The binder covers an exposed strand, the largely hydrophobic face of a neighboring helix and several nearby loops on its target, an alpha/beta hydrolase from Micrococcales.

Target sequence: SYIDVLSVSGSRDGLSTPDKVAAARDQLPTTARMVEVQGANHADFGAYGDQPGDRSATISRAEARTQISAAIEDWVGTLHGRALR

The starting minibinder, 75 residues long: MPDEYRAQIILHGAPPDNPANTIRVTLRLRPDGPGPRVRLEISGDVPPFRAVLRDAFPEVARRLAALLDALARRR

Computed backbone of the complex, before any changes:
């Protein structure tokens, strides 16, 4: 009945804005891990290129991808321990 | 242990034709038969989610594959 959640978003996201992500928190388990990557925009989280309405990132695409990947890898490491207990 | 363990990654980076503006990747750990074997299933709410992981986040794709291998070795 319980699901572990990781939400990863960008502080410069013009589509899934920080306010929208914060408002959506109420629909997640109270234990959900919320990670906001400072300087990343919407395009940094996909492979689709820039989109209308997005904001310019303040870090490079490569730096954003590194930080997003690190957040996910760290969280996945905690899942292995929990899944095998 | 419950019948399945579920975990979800929410990436706020879907293309504009995705009404939720997110890509949700769900990991399910389920029993695989009557013994101690388990299976990890990975699914997503949009068809290209595997391509996003492979092309934009190859380190994540490798980490998930390693998790699958580690869980398969529990038999």
């Amino acid at each position: 009945s319980y699901i572990d959640v990781l939400s990863v978003s960008g502080s410069r996201d013009g589509l899934s804005t920080p306010d929208k992500v914060a408002a959506a928190r109420d629909q997640l388990p109270t234990t959900a891990r919320m990670v906001e990557v400072q300087g990343a925009n919407h395009a940094d989280f996909g492979a689709y290129g820039d989109q209308p309405g997005d904001r310019s990132a303040t870090i490079s695409r490569a730096e954003a991808r590194t930080q997003i990947s690190a957040a996910i890898e760290d969280w996945v490491g905690t899942l292995h321990g929990r899944a095998l207990r | 242990m419950p019948d399945e363990y579920r975990a979800q990654i929410i990436l706020h980076g879907a293309p504009p034709d995705n009404p939720a503006n997110t890509i949700r990747v769900t990991l399910r750990l389920r029993p695989d038969g009557p013994g101690p074997r388990v299976r990890l299933e990975i699914s997503g709410d949009v068809p290209p989610f595997r391509a996003v992981l492979r092309d934009a986040f190859p380190e994540v794709a490798r980490r998930l594959a390693a998790l699958l291998d580690a869980l398969a070795r529990r038999r």

The binder's first strand pairs with the backbone of target D4, L6 and V8, while its second helix lies along the target helix. Every structure and every change in binding described here is a computed prediction, not a measurement. Mutations are always in the binder, and each design is compared with the working design, the best so far.

What happens with F57->L, in the loop between the binder's helices, and E59->L, in the second helix? Computed binding goes down. F57 nestles against target F45, R65 and I68, whereas the smaller leucine finds no lasting partner. L59 makes firmer contact with target S69 and E73, apparently without making up for that loss.

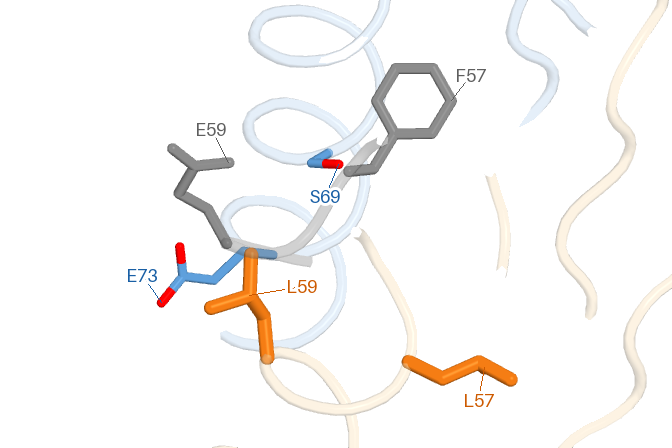
F57->L and E59->L near target S69 and E73, with the old binder overlaid on the new pose, old side chains gray, new ones orange and target residues blue. Here and below, any dashes link polar atoms that lie close in one sampled model; the description keeps to bonds found in a majority of the models.

How about Q8->N in the first strand, with A70->N in the second helix? Predicted affinity is lower. N8 keeps the backbone hydrogen bonds to target D4 and L6 and adds contact with target V5. Position 70 gives up a faint touch on target H80, and binder I10 leaves target L28. These modest changes offer no clear explanation.

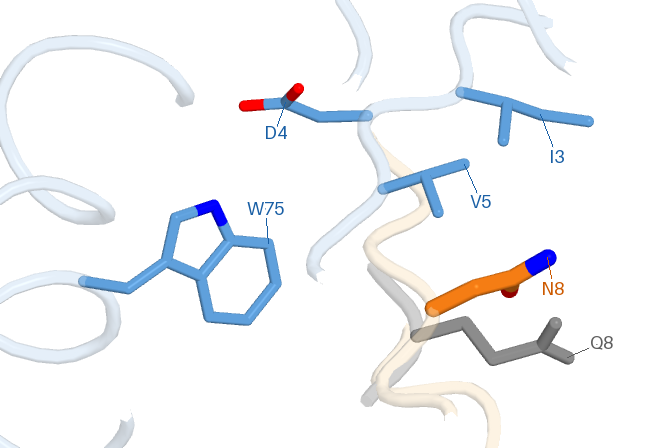
Q8->N beside target I3, D4, V5 and W75.

What follows from A7->E in the first strand and A14->V in the loop after it? Computed binding falls steeply, and the binder cannot be placed reliably. A7 sits against target W75 and L79, a greasy spot where burying a larger, charged side chain is probably costly. Valine might also disturb the loop, where the backbone of A14 bonds to target H42 and Q51.

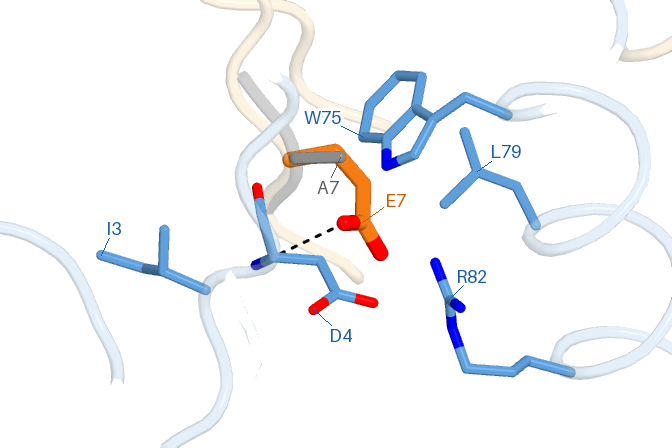
A7->E with target W75, L79 and R82.

Where do H12->Y, just past the first strand, and V60->A, in the second helix, take us? To higher predicted affinity, so this becomes the working design. Tyrosine keeps histidine's backbone bond to target V8 and its contacts with target S9, S16 and V21, trading hydrogen bonds to target S7 and H42 for one to S16. A60 retains target I72 but lets go of S69, while binder I9 gains contact with target L6. The smaller alanine may let the surfaces settle together, though neither mutation can be credited alone.

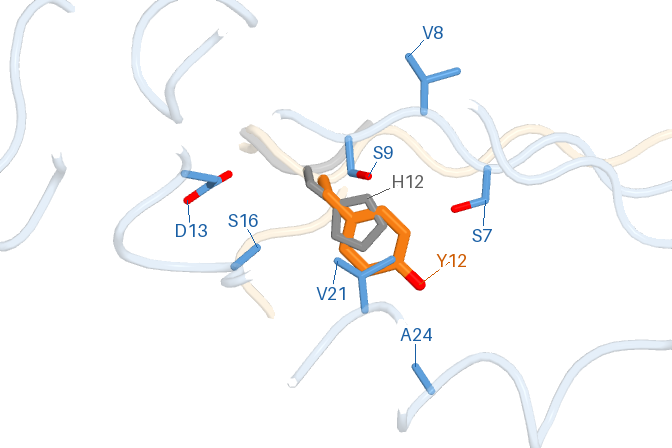
H12->Y among target S7, V8, S9, S16 and V21.

What do Q8->L in the first strand and L64->A in the second helix do? They send computed binding far down. L8 preserves the strand pairing and adds target V5, but A64 loses leucine's light touch on target V76, and the binder shifts. L64 may help support the binder's own core, a job that alanine would do poorly.

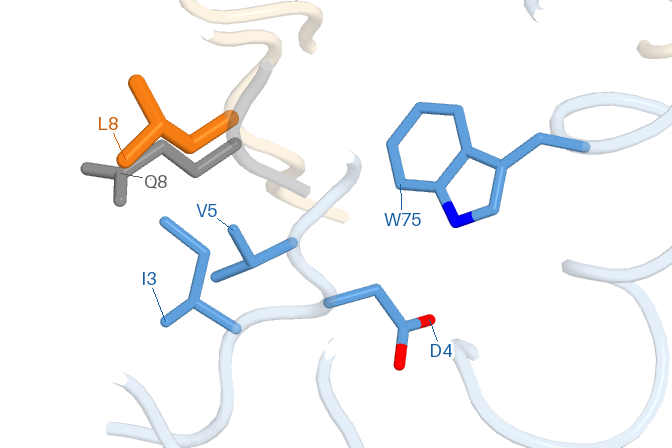
Q8->L alongside target I3, D4 and V5.

And I9->R with L27->D, on the first and second strands? Predicted affinity is much lower, and no dependable arrangement of the complex emerges. I9 touches target L6, I72 and W75, and L27 meets target W75 and L79. Charged groups probably fit this hydrophobic patch badly, since they must shed water to enter it.

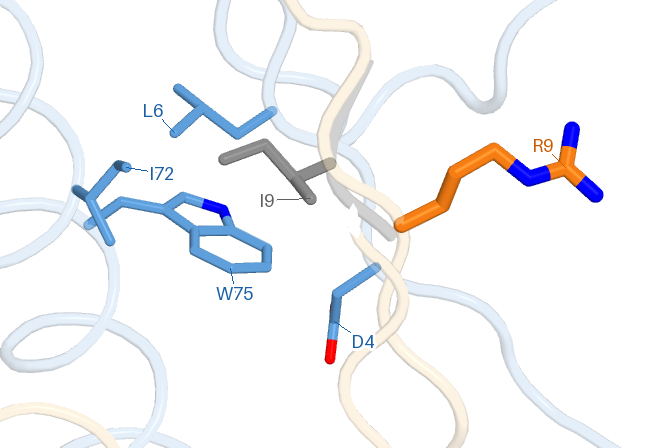
I9->R with target D4, L6, I72 and W75.

How does the loop after the first strand respond to P16->Q and N21->Y? Computed binding drops sharply. P16 rests against target Y48 and Q51, while N21 bonds to target S16 and touches H42. Both replacements contact target L15 instead. Losing those anchors, along with proline's rigidity, plausibly loosens the loop.

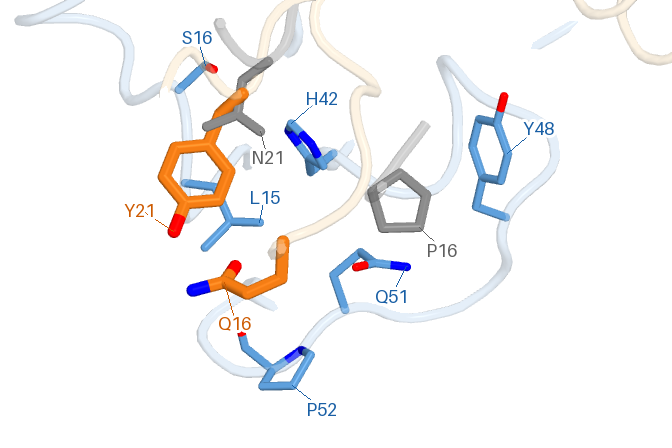
P16->Q and N21->Y amid target L15, S16, H42, Y48 and Q51.

What comes of a valine in each helix, L53->V and R63->V? Much lower predicted affinity. Position 53 loses only a glancing contact with target I72, and V63 keeps target V76 while adding E73. The contacts do not explain so large a drop, but valine's branching near the backbone suits helices poorly and may contribute.

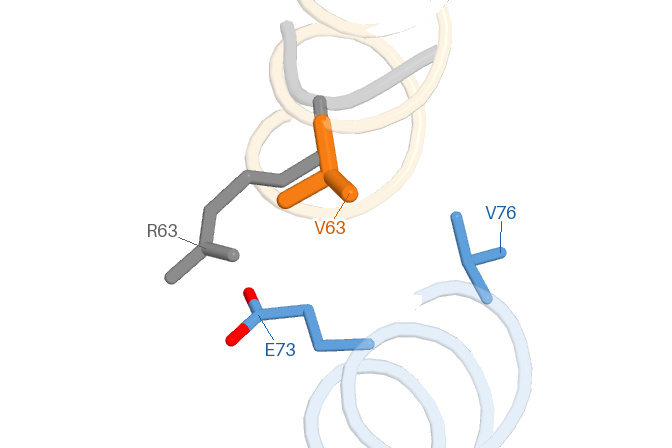
R63->V facing target E73 and V76.

What if D55->T in the first helix accompanies F57->N in the adjoining loop? Computed binding goes down a long way. D55 only grazes target A47, but F57 reaches target F45, R65, I68, S69 and I72. Neither replacement holds a steady contact, and the binder moves. The missing aromatic ring is the likelier cause.

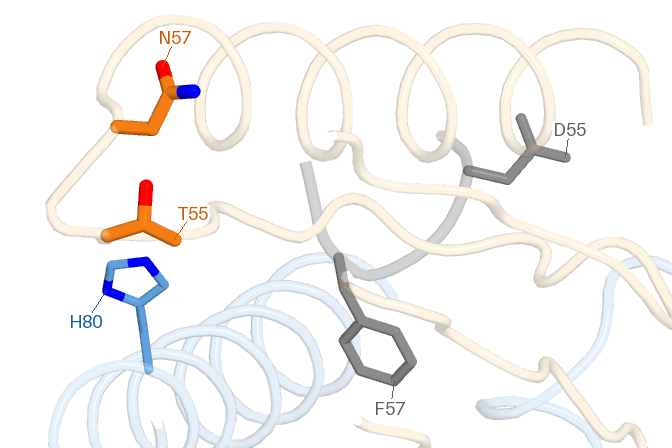
F57->N and D55->T with target H80, the old binder overlaid on the new pose.

How does a design with Q8->F in the strand and Y12->Q in the loop fare? Its predicted affinity is far lower. Both positions keep their backbone bonds, F8 adds target V5, and Q12 bonds to target S7. Tyrosine's packing against target S16 disappears, as does binder L27's against target L79, but the contacts do not make the size of the loss obvious.

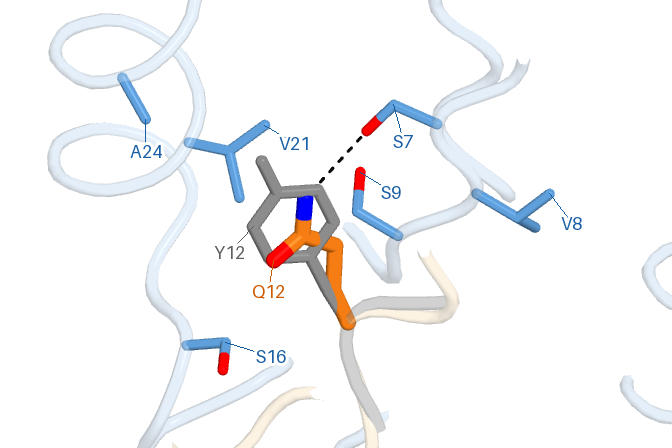
Y12->Q near target S7, V8, S9, S16 and V21.

What should we expect of the loop mutations Y12->F and A14->V? Computed binding declines greatly. F12 covers the same target residues as tyrosine but lacks the hydrogen bond to target S16. V14 loses the backbone bonds that alanine now makes to target H42 and Y48, and merely brushes them. Both designs carrying V14 do badly, suggesting that this turn needs a small residue.

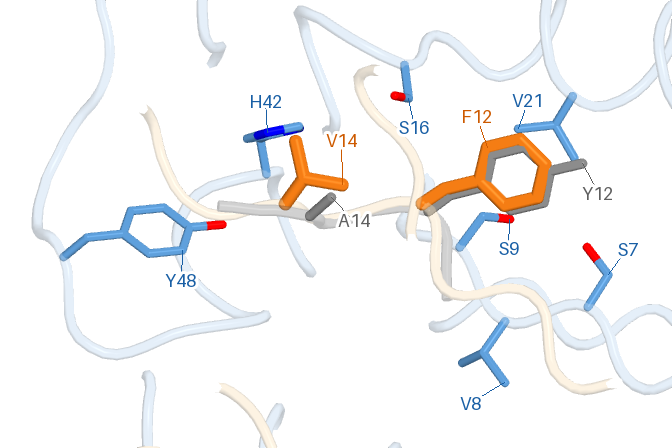
Y12->F and A14->V with target S9, S16, V21, H42 and Y48.

Which way do P48->L in the first helix and L67->F in the second move things? Computed binding goes up, and both join the working design. Position 48 has no steady target contact before or after. F67 keeps target V76, L79 and H80 and extends to A83, while binder A60 and R63 gain hydrogen bonds to target S69 and H80, respectively. The broad ring may cover the target helix better, and removing proline may steady the binder's helix; their shares cannot be separated.

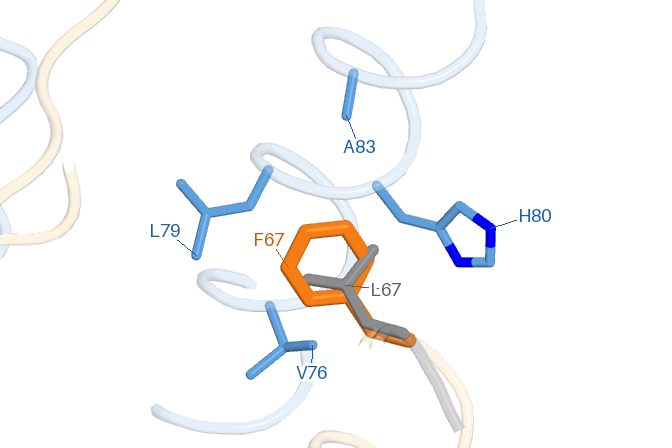
L67->F against target V76, L79, H80 and A83.

What about L11->V in the first strand and F57->I between the helices? Predicted affinity is far lower, and the binder's placement becomes uncertain. L11 bridges target V8 and I72, which the shorter valine may be unable to do. Isoleucine, though hydrophobic, probably cannot reproduce the flat ring's fit against target F45, R65 and I68.

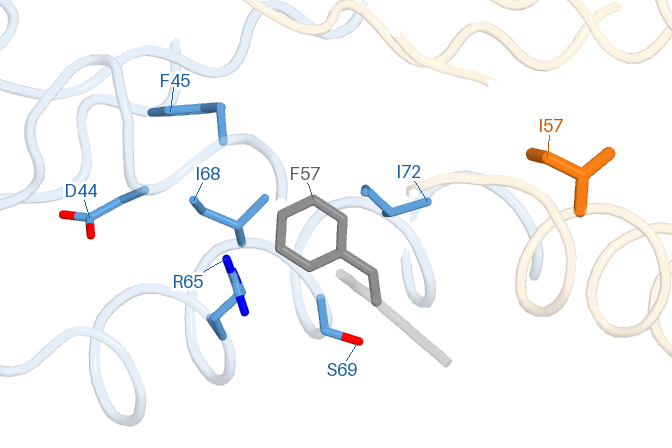
F57->I overlaid on the earlier design's pose, with target F45, R65, I68, S69 and I72.

Does anything change with Y12->H in the loop and L29->I in the second strand? Computed binding stays about level, and the working design stands. Histidine recovers its hydrogen bond to target S7 while covering target S9, S16 and V21 as tyrosine does. I29 touches target A83 just as leucine does, so both swaps look conservative.

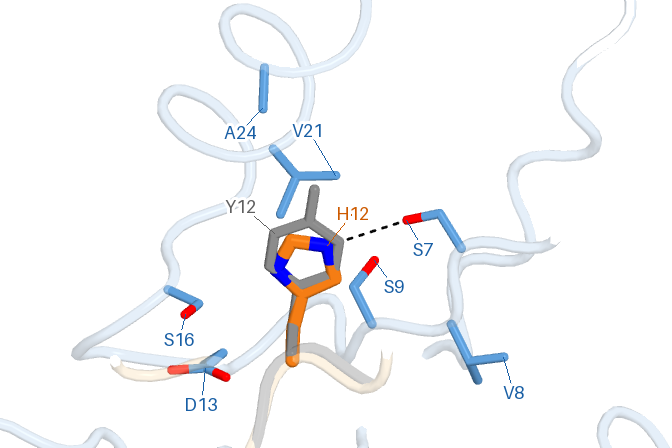
Y12->H among target S7, S9, S16 and V21.

And if Y12->H is paired with E59->R in the second helix? Predicted affinity is again about the same, and neither mutation is kept. H12 bonds to target S7 and S16, and R59 leans on target E73, with no evident net benefit from the opposite charges. Either ring seems to serve at position 12, which cautions against crediting tyrosine for the earlier gain.

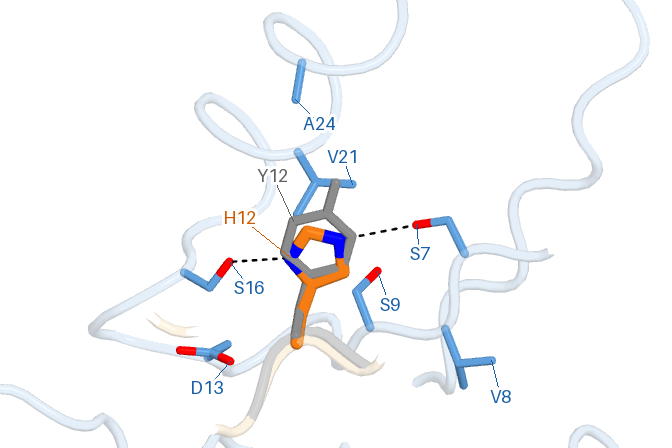
Y12->H with target S7, V8, S9, S16 and V21.

What results from Q8->F in the first strand and F57->W between the helices? Computed binding plunges, leaving no trustworthy model of the complex. Tryptophan may be too bulky for phenylalanine's niche by target F45 and I68. Q8, which touches target I3 and bonds to W75, may matter too, since every design replacing it loses ground.

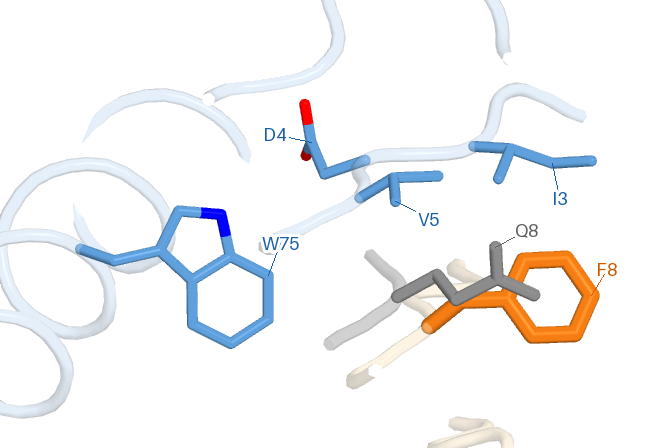
Q8->F beside target I3, D4, V5 and W75.

The best design overall carries H12->Y, V60->A, P48->L and L67->F, and its predicted affinity is far higher than that of the start, with a confidently modelled interface.

Its sequence: MPDEYRAQIILYGAPPDNPANTIRVTLRLRPDGPGPRVRLEISGDVPLFRAVLRDAFPEAARRLAAFLDALARRR

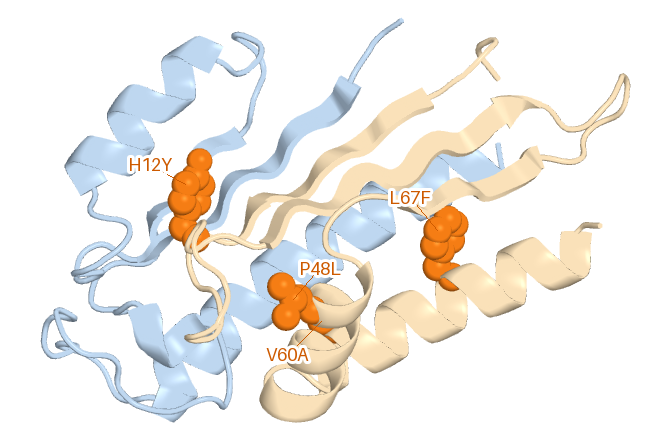
The whole final complex, with the target pale blue, the binder pale orange and side chains that differ from the start as orange spheres.

The predictions favor a binder strand paired with target D4, L6 and V8, with glutamine retained at position 8. Small A7 and hydrophobic I9, L11 and L27 on the binder cover the patch around target I72, W75 and L79. In the binder's loop, they favor tyrosine or histidine at 12, along with A14, P16 and N21. Along the target helix, they favor binder F57, A60, L64 and F67, an aromatic ring at each end with aliphatic side chains between. Because mutations come in pairs, each preference is an inference, but the predictions argue against charges in the hydrophobic patch, added bulk at 14, valines at 53 and 63 together, and replacing phenylalanine at 57.